# Antibody variants against an IraD/Gp25-like protein

The target was an IraD/Gp25-like domain-containing protein from Moorena, possibly a single domain of it.

Target sequence: MQLVFSPNSEELSTAVQFLVQGSLQQWLGELIQVERVEVKSEDTKLRVTVQYVIRRNQQRQVTEFERGL

Starting heavy (HC) and light (LC) variable domains, each numbered sequentially: VH: EVQLQQSGPELVKPGASVKISCKASGYTFTDYNMNWVKQSPEKSLEWIGEMDVGLELATYNQNFKAKATLTVDQSSSTAYMQLKSLTSEDSAVYYCARKRPGGSEDVDLFLDVWGTGTTVTVSS VL: DIQMTQSPASLSASVGATVTITCRTSENIYDALAWYQQRQGKSPQLLVYAASKLADGVPSRFSGSGSGTQYSLKINSLQSEDVARYYCQHGDVTKTTFGGGTQLEIK

Modelled complex:
Amino acid sequence: MQLVFSPNSEELSTAVQFLVQGSLQQWLGELIQVERVEVKSEDTKLRVTVQYVIRRNQQRQVTEFERGL
Amino acid sequence: EVQLQQSGPELVKPGASVKISCKASGYTFTDYNMNWVKQSPEKSLEWIGEMDVGLELATYNQNFKAKATLTVDQSSSTAYMQLKSLTSEDSAVYYCARKRPGGSEDVDLFLDVWGTGTTVTVSS
Amino acid sequence: DIQMTQSPASLSASVGATVTITCRTSENIYDALAWYQQRQGKSPQLLVYAASKLADGVPSRFSGSGSGTQYSLKINSLQSEDVARYYCQHGDVTKTTFGGGTQLEIK
Repeated sequence: MQLVFSPNSEELSTAVQFLVQGSLQQWLGELIQVERVEVKSEDTKLRVTVQYVIRRNQQRQVTEFERGL
Repeated sequence: EVQLQQSGPELVKPGASVKISCKASGYTFTDYNMNWVKQSPEKSLEWIGEMDVGLELATYNQNFKAKATLTVDQSSSTAYMQLKSLTSEDSAVYYCARKRPGGSEDVDLFLDVWGTGTTVTVSS
Repeated sequence: DIQMTQSPASLSASVGATVTITCRTSENIYDALAWYQQRQGKSPQLLVYAASKLADGVPSRFSGSGSGTQYSLKINSLQSEDVARYYCQHGDVTKTTFGGGTQLEIK
């Protein structure tokens, strides 16, 4: 799967949130429960922040991902 | 057979940048996350970051956020790591290593195939 | 971040001996621990994952055990080919931490 950027940043943000949550739940769903995905566009990169709970220990974690634009 | 072939050794000057490649073969590139690891001359291992190949999203060890940039080219099944503003402390062997997403019974949070390694030497 | 303390730093034993390498973690990691072998001049290779499961092709003289904050790799009937550096590793879903390593030599 490959992200295609568009001038509509709201639509890109929503699409990325959906894809990230879907990917994480599909591949890691027995380990984590995704609670929130936040996407922000910055000058040269896309920043994705994911809040999730690790099921084994119930610890809430926030992880930040980046992609170059 | 699954293989991760890395680019050859690099000899560079302080302040320069280097881009290391990791070419994957023998498996579906987008099914696995790609990790990068630094092995110091003292043989310590440090995790640098992880690339979700399908989404092209990277996460980094905080210690490497200002140093490393991870990218991929899905069409050539190649992952890249760029290291910038090199100093002698960046002299190391760098590995790519894949991590598969877990199935329902077993979570593959571990690095099952490692690349061939790329020696970076920073000298003045 | 989780701290990983691996001991001993180096180890020397005779062929046929049983050796044990330990890895302590700063908090419970719920068996999310792997062991790697790196022979001189080679890339690391996975030996054990999920604390106790042997990777494909790994001789049964290797075994992993432990739980909570303390884990062990045991090598029974040590062979000369087992000369290598060994690392423990913990990975959560987005982060990876390694132990300091143990150099194993044959006496």

All structures were computed, and every binding outcome was judged from those predicted interfaces rather than measured.

## HC position 52 and the surrounding loops

The first candidate, HC T30L + HC A58R + HC E105R, ranked lower than the starting design. Originally, HC T30 and HC E105 had only grazed target W27 and E30, while HC A58 in CDR-H2 had formed a backbone hydrogen bond with target E66. The candidate could not be placed reliably, so the cause remained unclear.

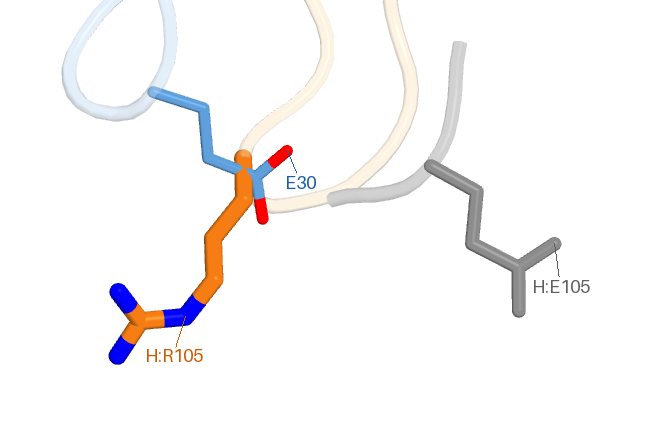
HC E105R near target E30, overlaid on the earlier pose, with the old side chain gray, the new one orange and target residues blue. The close-ups each come from a single predicted structure, whose polar contacts are dashed; some don't hold up in repeat predictions, and the text doesn't count them.

With HC D52L + HC A58S + LC A32D, predicted affinity rose sharply. HC D52 had only brushed target S23, whereas leucine lay against target F65. HC S58 kept the backbone pairing with target E66 and added a hydrogen bond to that backbone. In CDR-L1, LC D32 turned a marginal contact with target R56 into a salt bridge. Each swap plausibly suited its surroundings, though none was tested alone. This candidate became the template.

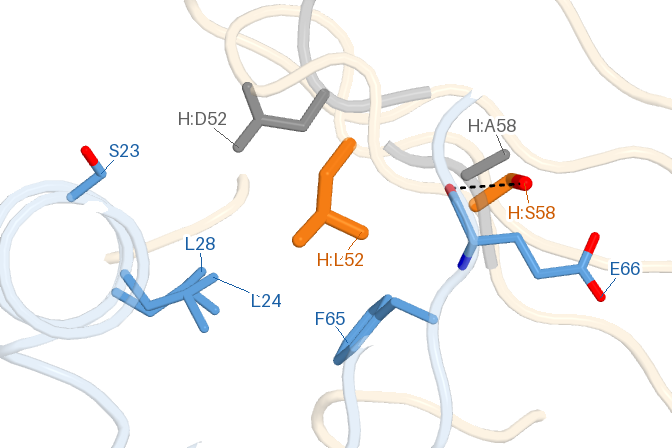
HC A58S and HC D52L with target S23, L24, L28, F65 and E66.

HC L52W + HC G102S + HC G103D left predicted affinity about level. Tryptophan reached beyond target F65 to L24 and L28, and HC S102 in CDR-H3 settled against target L31, while HC D103 made no lasting contact. However, HC L55, P101 and L109 lost hydrophobic contacts, perhaps cancelling the gains. The template was retained.

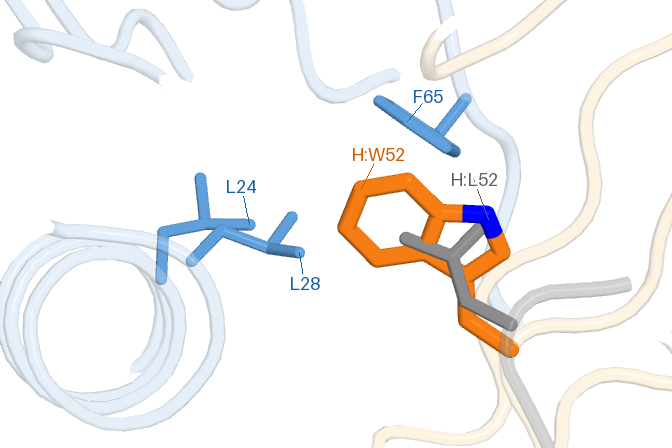
HC L52W with target L24, L28 and F65.

The modelled interaction got weaker with HC T59I + HC G103K + LC Y30E, which was set aside. Isoleucine touched target T63 and F65 but lacked the hydroxyl with which HC T59 could bond to the target E64 backbone. HC K103 gained contact with target W27, and LC E30 rested against target R56 instead of N57. LC T94 also lost its hydrogen bond to target Y52, so the new contacts may not have repaid the polar losses.

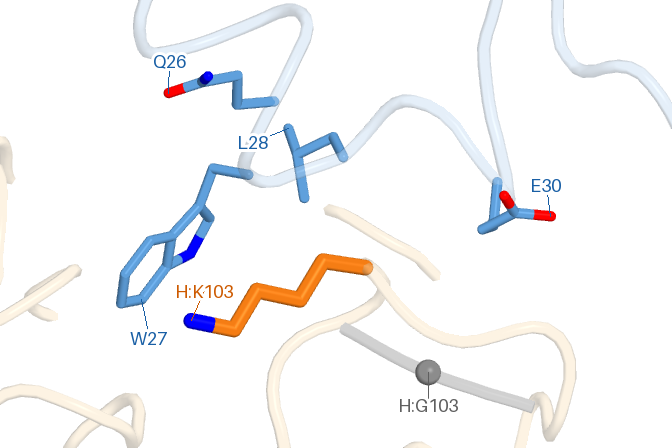
HC G103K near target W27 and E30, with the old binder overlaid on the new pose.

HC L52F + HC G54F + HC T59D ranked alongside the template, which stayed. HC F52 met target L24 as well as F65, and HC F54 reached target W27, which glycine had not. HC D59 gave up the bond to target E64, showing that its loss could be tolerated, possibly because the added aromatic contacts compensated.

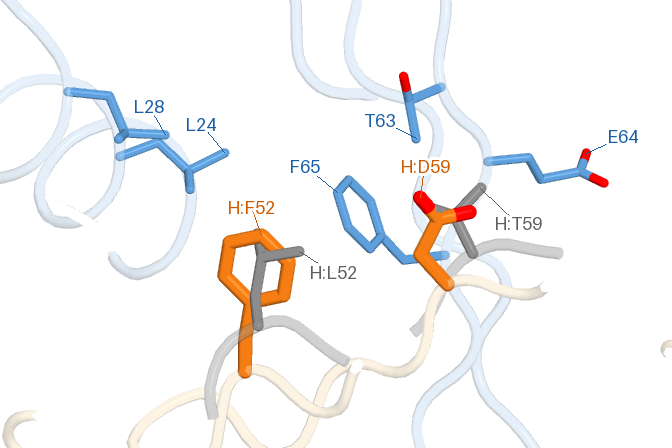
HC T59D and HC L52F with target L24, L28, T63, E64 and F65.

Predicted affinity hardly moved with HC S104D + LC K53N + LC D92E, and these swaps were not kept. HC position 104 only skimmed target E30 before and after, and neither LC position held a contact. A new hydrogen bond from HC N33 to target W27 brought no evident benefit.

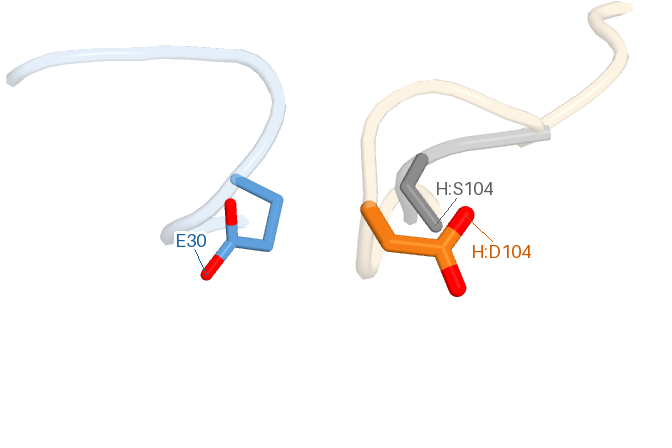
HC S104D beside target E30.

HC N33D + HC L52D + HC G103E was far less likely to bind, by the model, and was discarded. None of the new acids engaged the target, and HC position 52 lost target F65. Leucine, tryptophan and phenylalanine had all reached that ring, suggesting that a carboxylate was poorly suited to this nonpolar patch, although the other acids may have contributed.

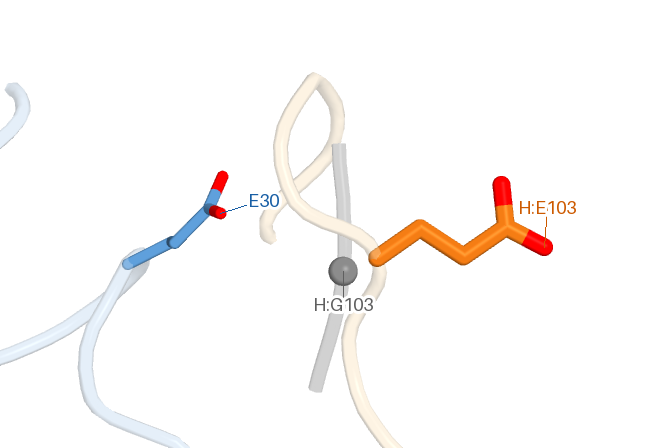
HC G103E near target E30.

## CDR-H3 and the helix around target W27

The candidate HC Y32Q + HC P101V + HC D106P ranked about the same as the template and did not replace it. Valine took over proline's contact with target W27, a nonpolar exchange, while HC positions 32 and 106 stayed out of the interface.

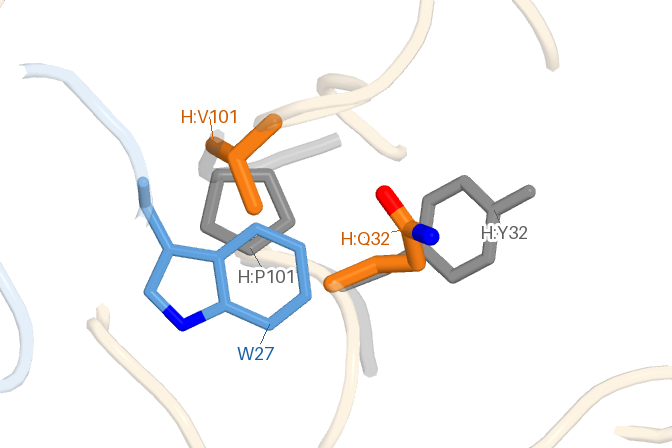
HC P101V and HC Y32Q with target W27, the old binder overlaid on the new pose.

For HC R100P + HC P101V + HC E105P, predicted affinity increased. HC V101 again met target W27, and HC position 100 still made no stable contact. HC P105 lay against target L31, which the glutamate had not done, while HC L109 withdrew from it. Since the valine had just appeared in a neutral candidate, the prolines were the likelier contributors, perhaps by stiffening the loop and adding a nonpolar surface. All three swaps entered the template.

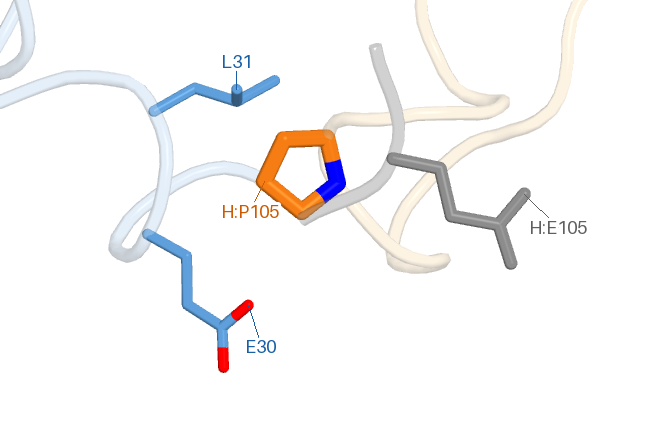
HC E105P with target E30 and L31.

## CDR-H2 and the strand around target E66

HC L57I + LC D92S + LC T94N left the modelled interaction essentially unchanged, as was the template. HC I57 kept target V20 and F65 but exchanged V48 for R67. LC S92 lost a faint contact with target I54, and LC N94 preserved threonine's hydrogen bonds to target Y52 and T63, so the main chemistry survived. The salt bridge between HC K65 and target E64 disappeared without apparent cost.

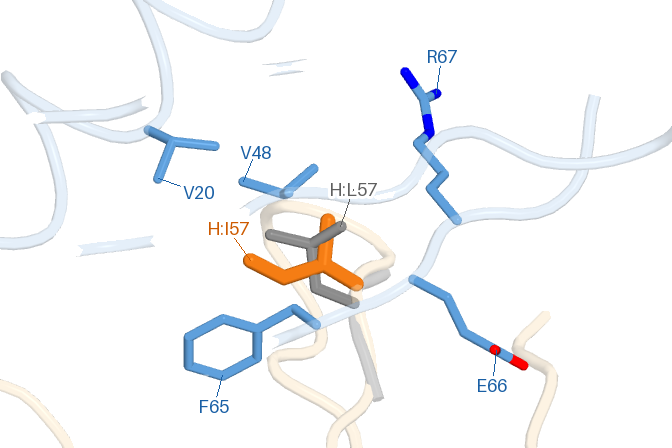
HC L57I with target V20, V48, F65, E66 and R67.

Predicted affinity fell with HC S58A + HC V101P + HC P105G, which was not adopted. Alanine kept the backbone pairing with target E66 but lost serine's additional hydrogen bond. HC P101 only grazed target W27, and HC G105 left target L31. Any of these losses could have mattered.

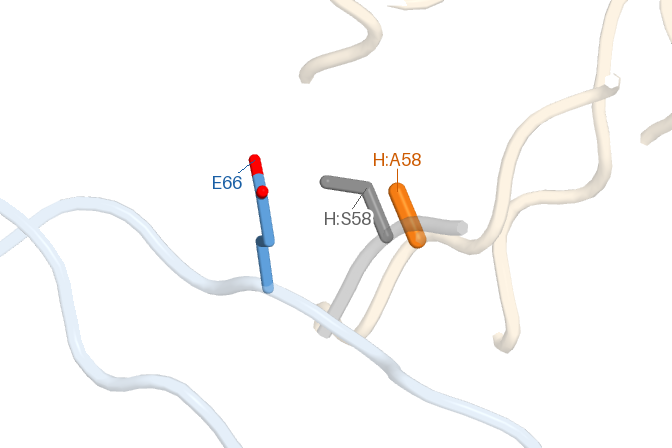
HC S58A beside target E66.

HC S58D + HC L109F + LC T94V ranked far below the template. Aspartate kept the backbone pairing but placed its negative charge near target E66, probably causing repulsion. LC V94 touched target T63 and F65 but could not reproduce threonine's hydrogen bonds to target Y52 and T63. HC F109 gained target L31, evidently too little to compensate, and the template stood.

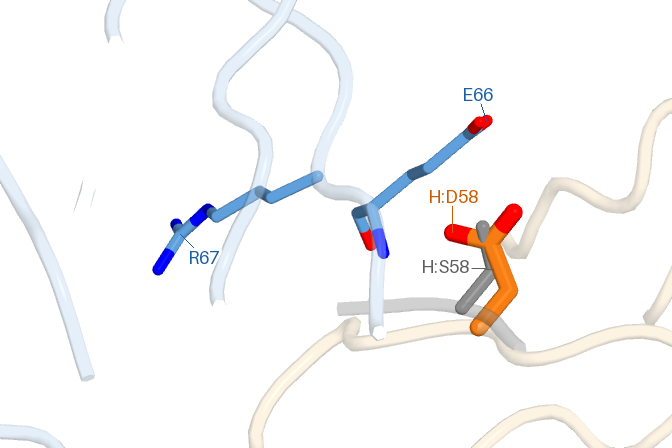
HC S58D with target E66 and R67.

With HC L55G + HC S58G + HC D108G, predicted affinity decreased steeply, and the swaps were dropped. No dependable complex emerged. In the template, HC L55 had covered target L19, S23, L24 and W27, whereas HC D108 had been marginal. Removing that leucine and the HC S58 hydroxyl presumably stripped away support, and the glycines may have loosened the loops.

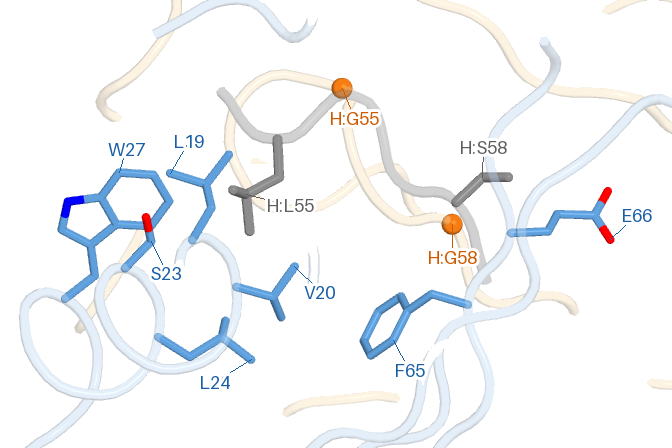
HC L55G and HC S58G overlaid on the earlier pose, with target L19, S23, L24, W27 and E66.

The modelled interaction became much weaker for HC L55Y + HC S58D + LC Y30K, leaving the template in place. The binding geometry was too uncertain to read. Tyrosine may have fitted the helix less well than leucine, aspartate again risked repelling target E66, and lysine put a positive charge where LC Y30 had rested against target R56 and N57.

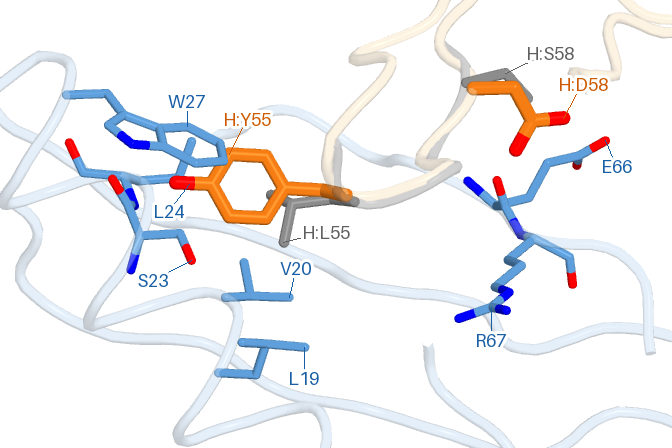
HC L55Y and HC S58D overlaid on the earlier pose, with target L19, S23, W27 and E66.

HC L57G + HC S58F + LC Y30L was much less likely to bind, by the model, and was rejected. It too lacked a credible placement. Glycine removed the side chain that had spanned target V20, V48 and F65, phenylalanine replaced a small hydrogen-bonding group beside target E66, and LC position 30 lost its ring. Their separate effects could not be distinguished.

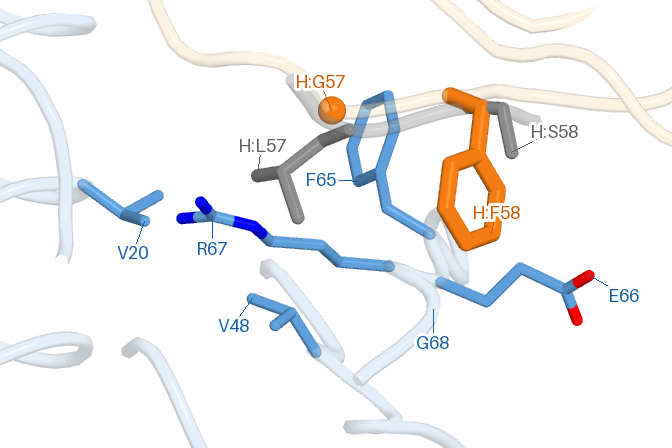
HC S58F and HC L57G overlaid on the earlier pose, with target V20, V48, F65 and E66.

Under HC L57P + HC S58D + HC P105S, predicted affinity fell heavily, and the template was kept. Without a trustworthy complex, explanations were tentative. Proline may have distorted CDR-H2 beside its backbone pairing, aspartate brought back the charge near target E66, and serine replaced the ring that had met target L31.

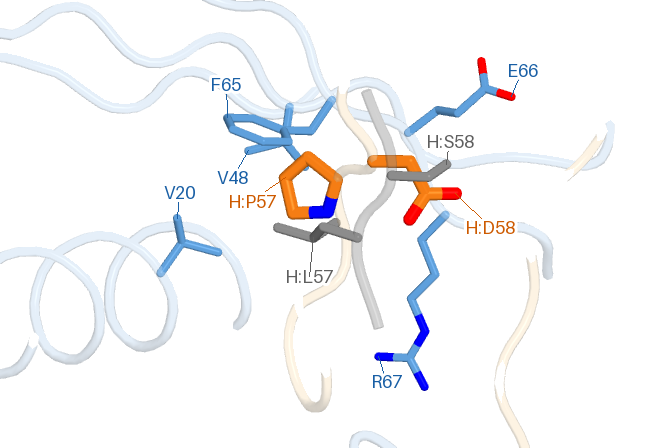
HC L57P and HC S58D overlaid on the earlier pose, with target V20, V48, F65 and E66.

## What the predictions favored

The best design carried HC D52L + HC A58S + HC R100P + HC P101V + HC E105P + LC A32D. It ranked far above the start, with a moderately confident predicted interface.

Final sequences: VH: EVQLQQSGPELVKPGASVKISCKASGYTFTDYNMNWVKQSPEKSLEWIGEMLVGLELSTYNQNFKAKATLTVDQSSSTAYMQLKSLTSEDSAVYYCARKPVGGSPDVDLFLDVWGTGTTVTVSS VL: DIQMTQSPASLSASVGATVTITCRTSENIYDDLAWYQQRQGKSPQLLVYAASKLADGVPSRFSGSGSGTQYSLKINSLQSEDVARYYCQHGDVTKTTFGGGTQLEIK

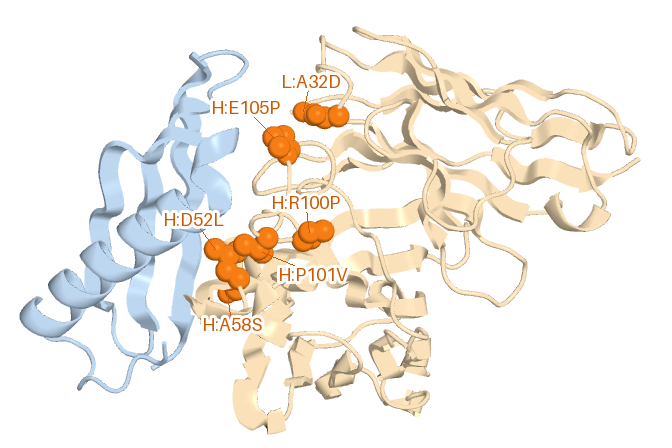
The final complex, with the target pale blue, the binder pale orange and side chains differing from the start as orange spheres.

The predictions favored a hydrophobic CDR-H2 bridging the target's helix and strands: leucine or an aromatic residue at HC 52 against target F65, leucine at HC 55 along the helix, and leucine or isoleucine at HC 57. Serine was preferred at HC 58, hydrogen bonding to the target E66 backbone. In CDR-H3, the favored arrangement had proline at HC 100, with compact nonpolar residues at HC 101 and 105 meeting target W27 and L31. On the light chain, it had tyrosine at LC 30 and an acid at LC 32 by target R56, and a hydrogen-bonding side chain at LC 94 by target Y52 and T63.

Since swaps always came in groups, the warnings were also inferences. The predictions argued against aspartate at HC 52 or 58, bulky residues or glycine at HC 58, glycine or tyrosine at HC 55, and glycine or proline at HC 57.